# Minibinder design against a histone deacetylase domain-containing protein

The target is a histone deacetylase domain-containing protein from fabids.

Target sequence: MFIMAMALKKTFWNDSRVLFFSVHRHEFGSFYPGNDDGFYTMIGEGPGTGYNINVPWEHARCGDADYLAVWDHILIPVAKKFDPDMIIVSAGFDAADGDPLGGCCVTPYGYSVMLKKLMDFAQGKIMLAFEGGYNLNSIANSFLACMEVLLEDKPVSGSVEAYPFESTWRVIQEVRKKLSSYWP

Starting binder sequence: MKEVELIFYPGPDAGDEDYYVAPLRASDELLEIIKKLTRENLKPGQHVYFIDEDGNITVVVAKEN

A model of the two together, with the target as the first chain:
């Protein structure tokens, strides 16, 4: 799971200058913790309406191609318009391939590309919280890939081996429709 | 579980503003793996600070021998 907050200051929740963005398994409320929070219709309230973006996977096994499609078609375009002064990332390693509970297939390469694309914003003012995950080797390899991006300013070697699921494109379409009046 | 603050310093050609800060929450076992991998993969001039909850600082530099 990737949870990200983009902020102009240390302000969270009730401020229209904070963009919240999360990609997570939801499975129509059947995935832990089993509620409707995090569905794509959840876009904030009052001044924050349109500044809370949720991308809920419909099933397990989403991987690099699916996450990068979300980056390219939702996150990056919105971030360009929001123009953040700072990015805070909660980098959840439970989405990594080999994690016993996350059920996703993000590779070290995928993490590195996602991170690199975020580093182009806020003049590199990015804070990473490394957390989550239950497979030590999977966590360590994903951490190493993120470290290489921070130190070398480029993704690790690799490639995307698959195309996004059709369900991923469906979720992207629904999210973009819901947000179209806020992020044309 | 321990909370550690990591500071990544890319190398001698980086400006003072080019370092990165990352909180890490990890077991002792994971933290030791991360320190080992960091040492094995750093290039000369790069280093990483590990600052524990008590303020103790460990500096990891490129493996040399």
């Amino acid at each position: 799971m990737f949870i990200m907050a983009m902020a102009l200051k240390k302000t969270f929740w009730n401020d229209s200058r904070v963009l919240f963005f999360s990609v997570h398994r939801h499975e129509f409320g059947s995935f832990y913790p089993g509620n409707d929070d995090g569905f794509y219709t959840m876009i904030g309230e009052g001044p924050g309406t349109g500044y809370n973006i949720n991308v809920p996977w419909e099933h397990a096994r989403c991987g690099d191609a699916d996450y990068l499609a979300v980056w390219d078609h939702i996150l990056i375009p919105v971030a360009k318009k929001f123009d953040p002064d700072m990015i805070i990332v909660s980098a959840g390693f439970d989405a990594a391939d080999g994690d016993p509970l996350g059920g996703c297939c993000v590779t070290p390469y995928g993490y590195s590309v996602m991170l690199k694309k975020l580093m182009d914003f806020a003049q590199g003012k990015i804070m990473l919280a490394f957390e989550g995950g239950y497979n030590l080797n999977s966590i360590a390899n994903s951490f190493l890939a993120c470290m290489e991006v921070l130190l070398e300013d480029k993704p690790v070697s690799g490639s995307v081996e698959a195309y996004p699921f059709e369900s991923t494109w469906r979720v992207i379409q629904e999210v973009r429709k819901k947000l179209s009046s806020y992020w044309p | 579980m321990k909370e550690v603050e990591l500071i990544f310093y890319p190398g001698p050609d980086a400006g003072d503003e080019d370092y990165y800060v990352a909180p890490l929450r990890a077991s002792d076992e994971l933290l030791e793996i991360i320190k080992k991998l960091t040492r094995e993969n750093l290039k000369p001039g790069q280093h990483v600070y590990f600052i524990d909850e008590d303020g103790n600082i460990t500096v990891v530099v490129a493996k040399e021998n």

All structures and outcomes here are model predictions, and none has been checked by experiment.

## The binder's helix

Step 1. What happens when the starting binder receives the mutations Leu30→Ile and Leu37→Thr, both in its helix?

Result: Computed binding goes up sharply. Ile30 keeps leucine's contact with target Ile139 but leaves Leu136, while position 37 shifts from target Ala140 to Phe143 and Leu144. On the binder's second strand, Val21 gains packing against target Met127 and a backbone hydrogen bond to Leu128. The two β-branched side chains may seat the helix better, though their shares cannot be separated. This design becomes the reference, the best so far, on which the next mutations are made.

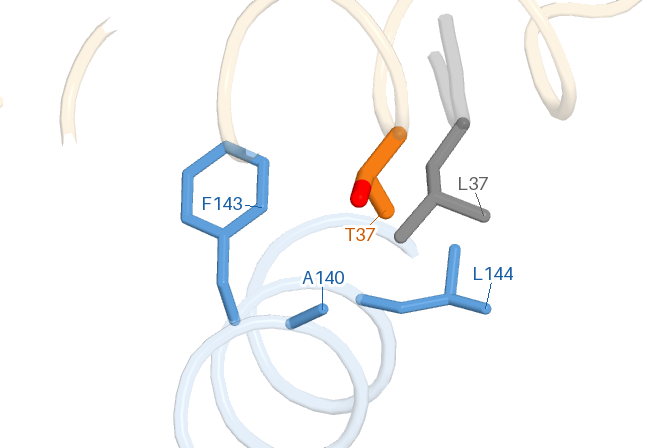
Leu37→Thr beside target Ala140, Phe143 and Leu144, with the old side chain gray, the new one orange and target residues blue. In every panel, a dashed line is a polar contact in that particular model; some don't hold up in repeat predictions, and the text doesn't count them.

Step 2. How does the helix respond to Ile30→Met and Ile34→Leu?

Result: Computed binding goes down. Met30 reaches target Phe93 as well as Ile139, but Leu34 holds only Phe143, where isoleucine also touched Ile139. Binder Leu6 gains target Phe130, while Val21 loses its packing and hydrogen bond. All these side chains are hydrophobic, so shape is the likely issue. The reference stays.

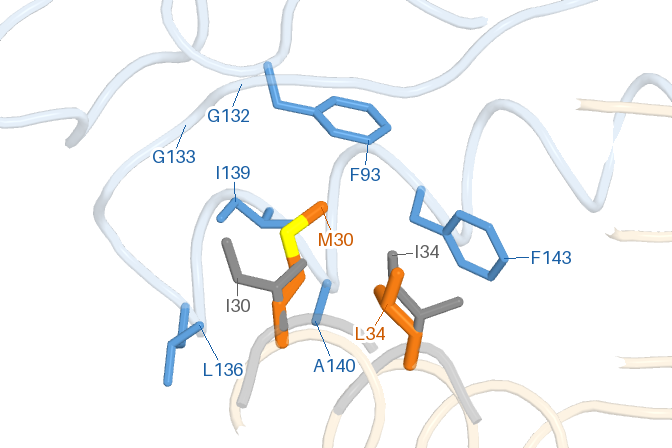
Ile30→Met and Ile34→Leu near target Phe93, Leu136, Ile139 and Phe143.

## Strand and loop contacts

Step 3. What follows from Leu24→Gln in the binder's second strand and Gln46→Glu in the loop after its helix?

Result: Computed binding drops steeply, leaving no reliable model of the complex. In the reference, Leu24 lies against target Phe130, and Gln46 touches target Leu151 and hydrogen-bonds to Glu152. A polar group beside the aromatic ring or a negative charge beside Glu152 could each be costly. Neither mutation is kept.

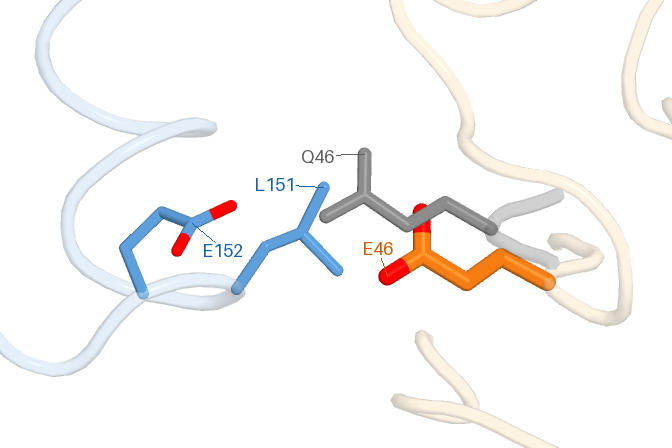
Gln46→Glu beside target Leu151 and Glu152.

## The hydrophobic face

Step 4. What do Ile30→Tyr and Thr38→Ala do in the binder's helix?

Result: Computed binding goes far down, and the binder's placement becomes uncertain. Ile30 had rested on target Ile139, and Thr38 on Met147. Tyrosine may be too bulky for the first site, or alanine too small to cover the second. The pair is discarded.

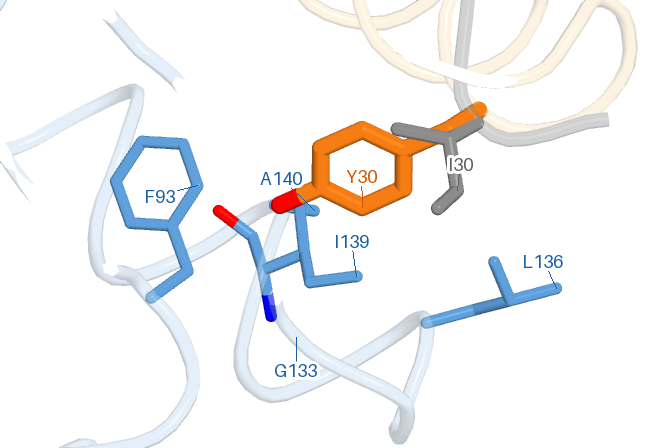
Ile30→Tyr laid onto the reference pose, near target Phe93, Leu136, Ile139 and Ala140.

Step 5. What is the effect of Phe8→Asn in the binder's first strand, with Asn41→Ser in its helix?

Result: There is a large fall in computed binding, with no dependable pose. Phe8 normally sits in a hydrophobic patch that includes target Phe130, Phe143, Met147 and Leu150, which a small polar asparagine would cover poorly. That is a plausible cause, although shortening Asn41 may also give up its contact with target Leu144. The reference is unchanged.

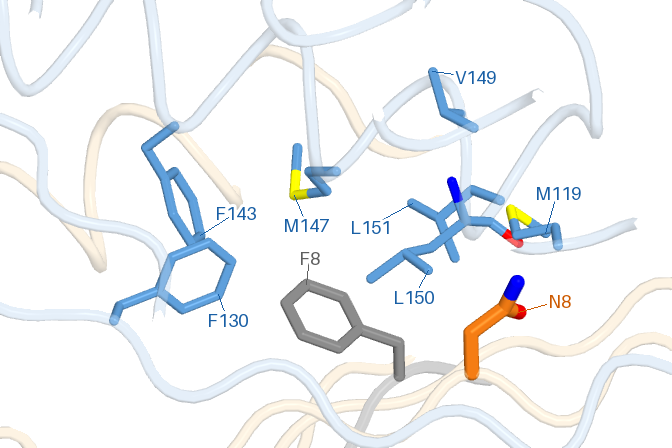
Phe8→Asn overlaid on the reference pose, among target Phe130, Phe143, Met147, Leu150 and Leu151.

Step 6. How do the neighboring helix mutations Ile33→Lys and Ile34→Val fare?

Result: Computed binding goes down heavily, and the model cannot place the binder with confidence. Ile33 only grazed target Leu136 and Ala140, while Ile34 packed against Ile139 and Phe143. Lysine would bring a charge to this nonpolar surface, and valine would offer it less carbon at position 34. Both are dropped.

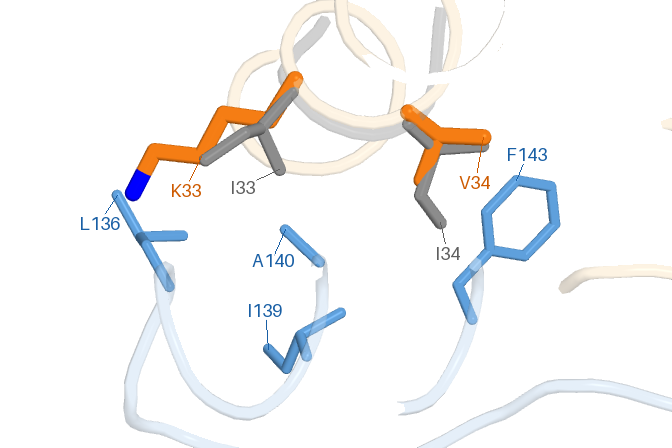
Ile33→Lys and Ile34→Val laid onto the reference pose, near target Leu136, Ile139, Ala140 and Phe143.

## In and around the binder's strands

Step 7. What comes of Pro10→Ser, in the loop after the first strand, and Ala26→Leu, in the second strand?

Result: Computed binding falls a long way, and no trustworthy pose emerges. Pro10 had touched target Leu151, whereas Ala26 had no steady target contact. Serine may loosen the loop, or leucine may crowd the binder's own fold, but the contacts cannot settle this. The reference stands.

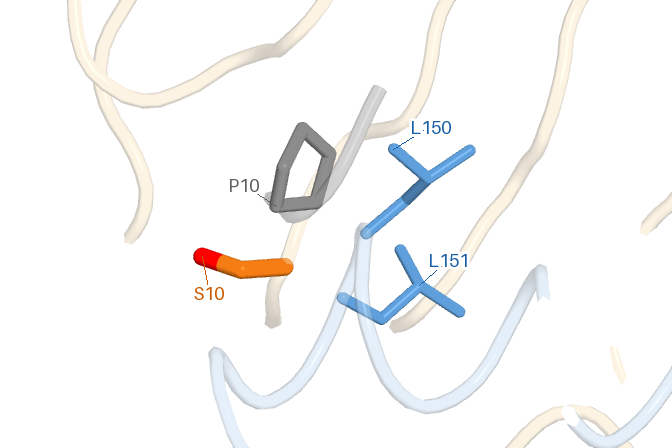
Pro10→Ser near target Leu150 and Leu151.

Step 8. What happens with Pro23→Ser in the second strand and Ile33→Val in the helix?

Result: Computed binding goes up. Pro23 packed against target Met127 and Ala129 and made a backbone hydrogen bond to Phe130. Ser23 gives up the packing, keeps that bond and adds another to target Leu128. Serine has the backbone NH that proline lacks, which probably helps the two strands pair. Val33 also settles against target Leu136 and may contribute, while binder Val21 loses its contact with Met127. Both mutations enter the new reference.

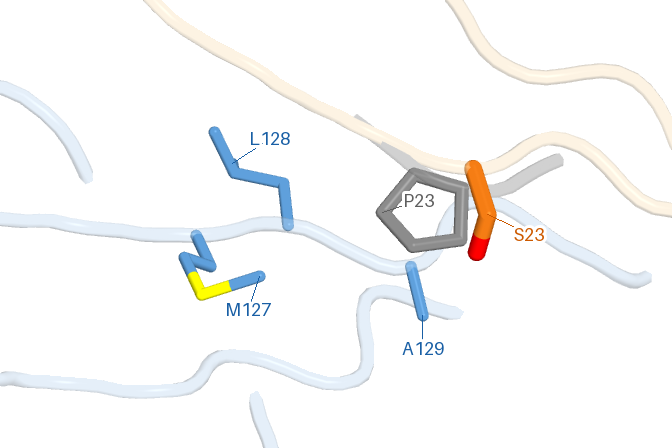
Pro23→Ser alongside target Met127, Leu128 and Ala129.

## The helix end and its loop

Step 9. What do the binder mutations Asn41→Tyr and Gln46→Tyr bring?

Result: They send computed binding sharply down. Tyr41 extends from target Leu144 to Met147 and Glu148, while Tyr46 stays on Leu151 without the hydrogen bond to Glu152. Binder Ile30 gains target Leu136, but Phe8, Val33 and Leu42 lose target Phe130, Leu136 and Met147, respectively. The bulky rings may shift the binder enough to disturb its packing elsewhere. Neither is retained.

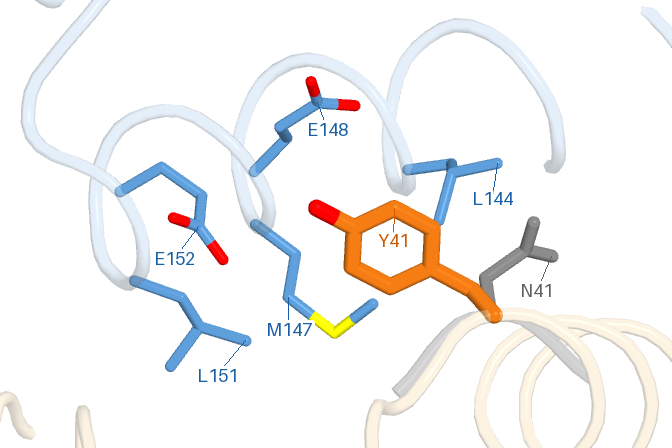
Asn41→Tyr near target Leu144, Met147 and Glu148.

## Along the paired strands

Step 10. How does the binder's second strand take Ala22→Thr and Arg25→Ile?

Result: Computed binding declines. Thr22 touches target Leu128 and Phe130, as alanine did. Ile25 preserves the backbone hydrogen bond to Phe130 but cannot form arginine's salt bridge with target Glu131. Binder Val21 loses its bond to Leu128, and Phe8 trades target Phe130 for Leu151. The larger residue at 22 may strain the strand pairing, and the lost charge may add to the cost. The reference remains.

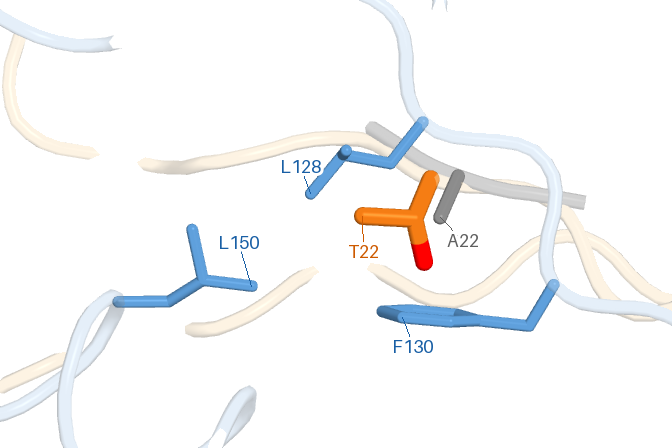
Ala22→Thr near target Leu128, Phe130 and Leu150.

Step 11. What about Leu24→Tyr in that strand, together with Gln46→His in the loop?

Result: Computed binding stays about level. Tyr24 adds target Phe93 and Phe143 to the existing Phe130 contact, and His46 packs against target Leu151 and Glu152 without glutamine's hydrogen bond. The salt bridge from binder Arg25 to Glu131 disappears, as do the contacts of Phe8 with target Phe130 and of Leu42 with Met147. Gains and losses may cancel, and the reference is kept.

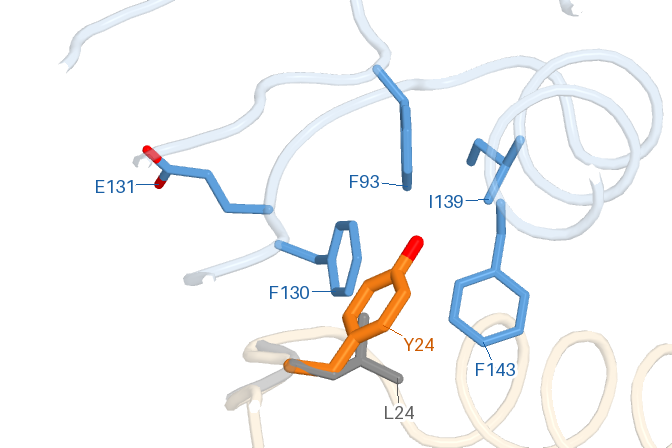
Leu24→Tyr near target Phe93, Phe130 and Phe143.

## Contacts with the target's helices

Step 12. What is the outcome of Thr37→Met in the binder's helix and Gln46→Asn in the following loop?

Result: Computed binding goes down. Met37 keeps target Leu144 and adds Ala140, and Asn46 preserves both the Leu151 contact and the hydrogen bond to Glu152. Elsewhere, binder Lys43 moves its salt bridge from target Glu152 to Glu148, Phe8 exchanges Phe130 for Leu151, and Ile34 gains Ala140. Together with step 1, this suggests that position 37 suits a compact residue, though the shorter Asn46 could also be responsible. The pair is set aside.

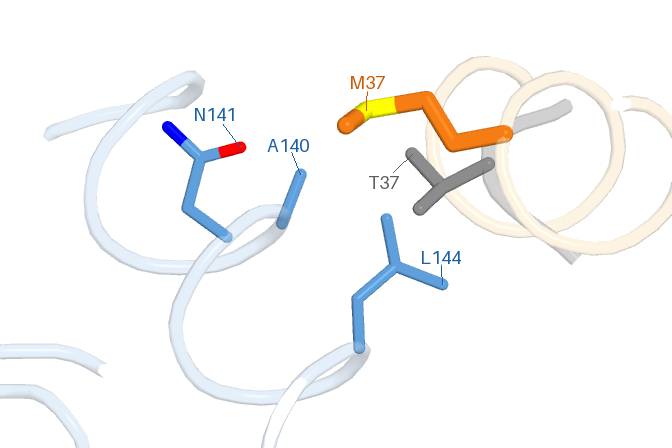
Thr37→Met beside target Ala140, Asn141 and Leu144.

Step 13. Where do Tyr20→Val in the second strand and Ile34→Ser in the helix lead?

Result: Computed binding plunges, and the pose is no longer well defined. Tyr20 had spanned target Met119, Ile126 and Leu150, and Ile34 had covered Ile139 and Phe143. Both replacements are smaller, and serine is polar too, so lost hydrophobic packing is the likely explanation. The reference holds.

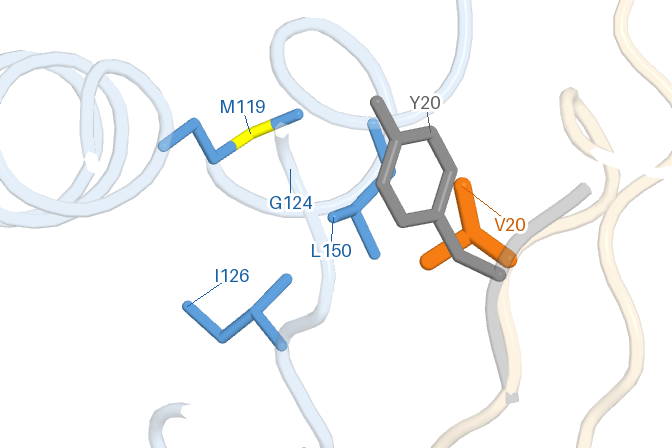
Tyr20→Val near target Met119, Ile126 and Leu150.

## The binder's loops and nearby helix positions

Step 14. What changes with the loop mutations Pro12→Ala and Ser27→Asp?

Result: Computed binding rises. Neither position has a steady target contact before or after, so contacts do not explain the gain. An effect on the binder's own shape is possible, since aspartate often stabilizes the start of a helix and alanine frees the backbone from proline's ring. This design becomes the reference.

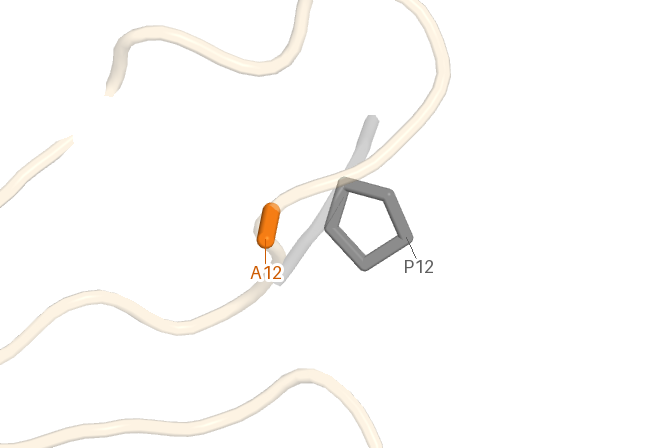
Pro12→Ala, with no target residue close enough to be drawn.

Step 15. How do Glu29→Asp in the helix and Leu42→Phe just beyond it perform?

Result: Computed binding goes down steeply, without a credible pose. Glu29 had leaned on target Leu136, and Leu42 on Met147. Aspartate has a shorter reach and favors helices less than glutamate, while a rigid phenylalanine ring may not fit leucine's space. Neither is carried forward.

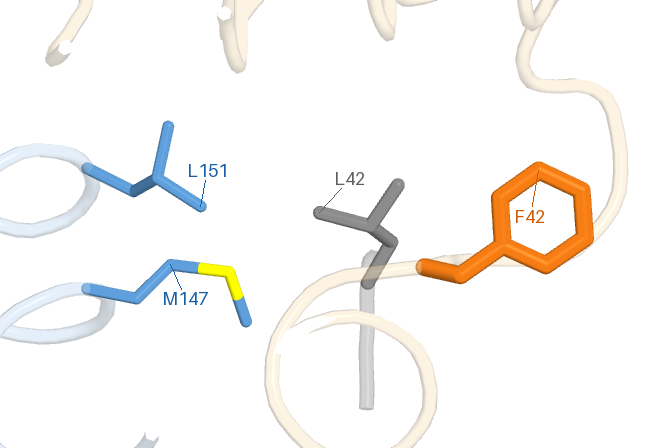
Leu42→Phe overlaid on the reference pose, beside target Met147 and Leu151.

Step 16. What follows from Asp13→Glu in a binder loop and Thr38→Val in the helix?

Result: Computed binding is essentially unchanged. Position 13 makes no lasting target contact with either side chain. Val38 keeps target Met147 and adds Phe143, while binder Leu42 loses Met147. Valine resembles threonine in shape, which suggests that the hydroxyl at 38 is dispensable. The reference stays.

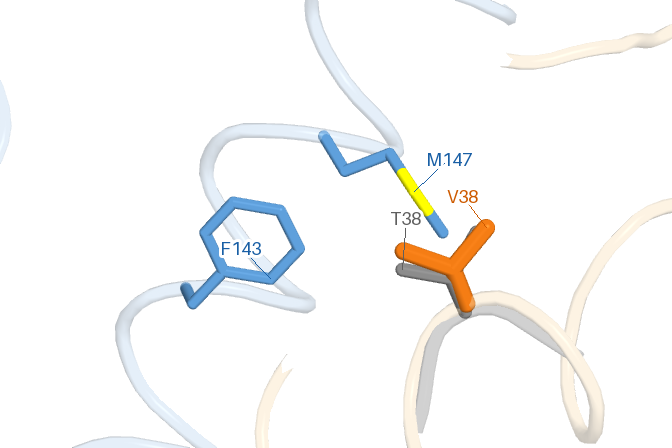
Thr38→Val beside target Phe143 and Met147.

## The binder's first strand

Step 17. What happens when Leu6→Phe is combined with Phe8→Met?

Result: Computed binding goes down. Phe6 adds target Met147 to its Phe143 contact. Met8 keeps Met147 and Leu150 and gains Leu151, but leaves the target's Phe130 and Phe143 rings. Binder Leu24 gains target Phe93 and Phe143, and Arg25 a backbone bond to Gly132, while Ala22, Val33 and Asn41 lose target Phe130, Leu136 and Leu144, respectively. An aromatic ring at 6 apparently does not make up for removing the one at 8. Both mutations are dropped.

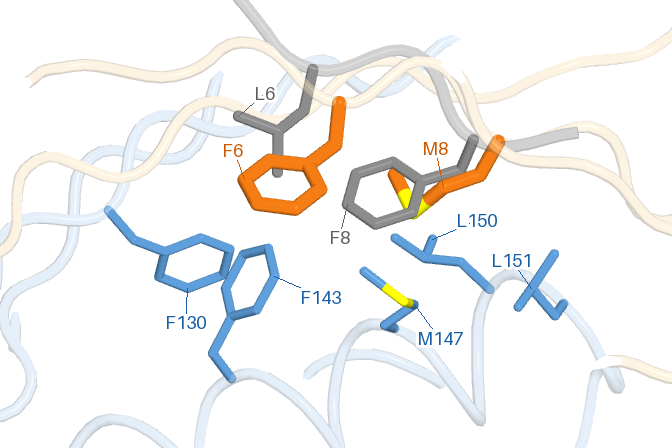
Leu6→Phe and Phe8→Met among target Phe130, Phe143, Met147, Leu150 and Leu151.

## What this target wants from a binder

The best design is the reference from step 14, carrying Pro12→Ala, Pro23→Ser, Ser27→Asp, Leu30→Ile, Ile33→Val and Leu37→Thr. Its computed binding is far above that of the starting design, and its interface is predicted with confidence.

Final binder sequence: MKEVELIFYPGADAGDEDYYVASLRADDEILEVIKKTTRENLKPGQHVYFIDEDGNITVVVAKEN

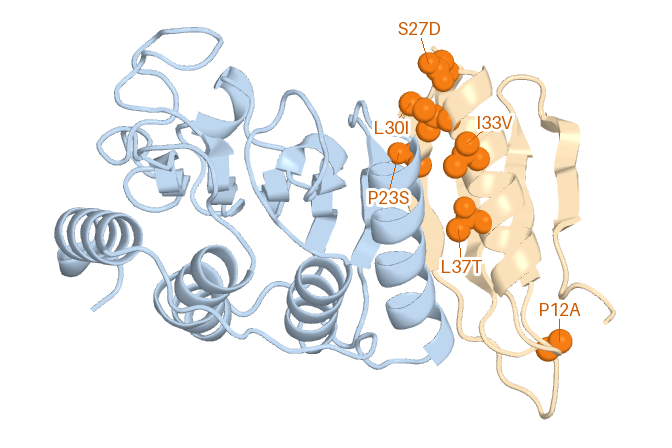
The whole final complex, with the target pale blue, the binder pale orange and side chains that differ from the start as orange spheres.

Because every step pairs two mutations, preferences at single positions are inferences. The predictions favor a binder strand that pairs with the target's, through backbone hydrogen bonds from Val21, Ser23 and Arg25 to target Leu128 and Phe130. That argues for a small residue at 22 and a free backbone NH at 23, with leucine or possibly tyrosine at 24.

They also favor aromatic coverage of the hydrophobic surface, with binder Phe8 against target Phe130, Phe143, Met147 and Leu150, and Tyr20 against target Met119, Ile126 and Leu150. The binder's helix does best with β-branched residues facing the target's helix from Leu136 to Met147: isoleucine at 30 and 34, valine at 33, threonine at 37, and threonine or valine at 38. At the edge, binder Pro10 and Leu42 cover target Leu151 and Met147, while Lys43 and Gln46 complement target Glu152.

The predictions caution against small or polar replacements for the hydrophobic residues at binder positions 8, 20, 24 and 34, against extra bulk at 30, 37, 41 and 42, and against charge at 33 or an acid at 46. Extra contacts at one site are a poor guide when they come with lost packing or strand pairing elsewhere.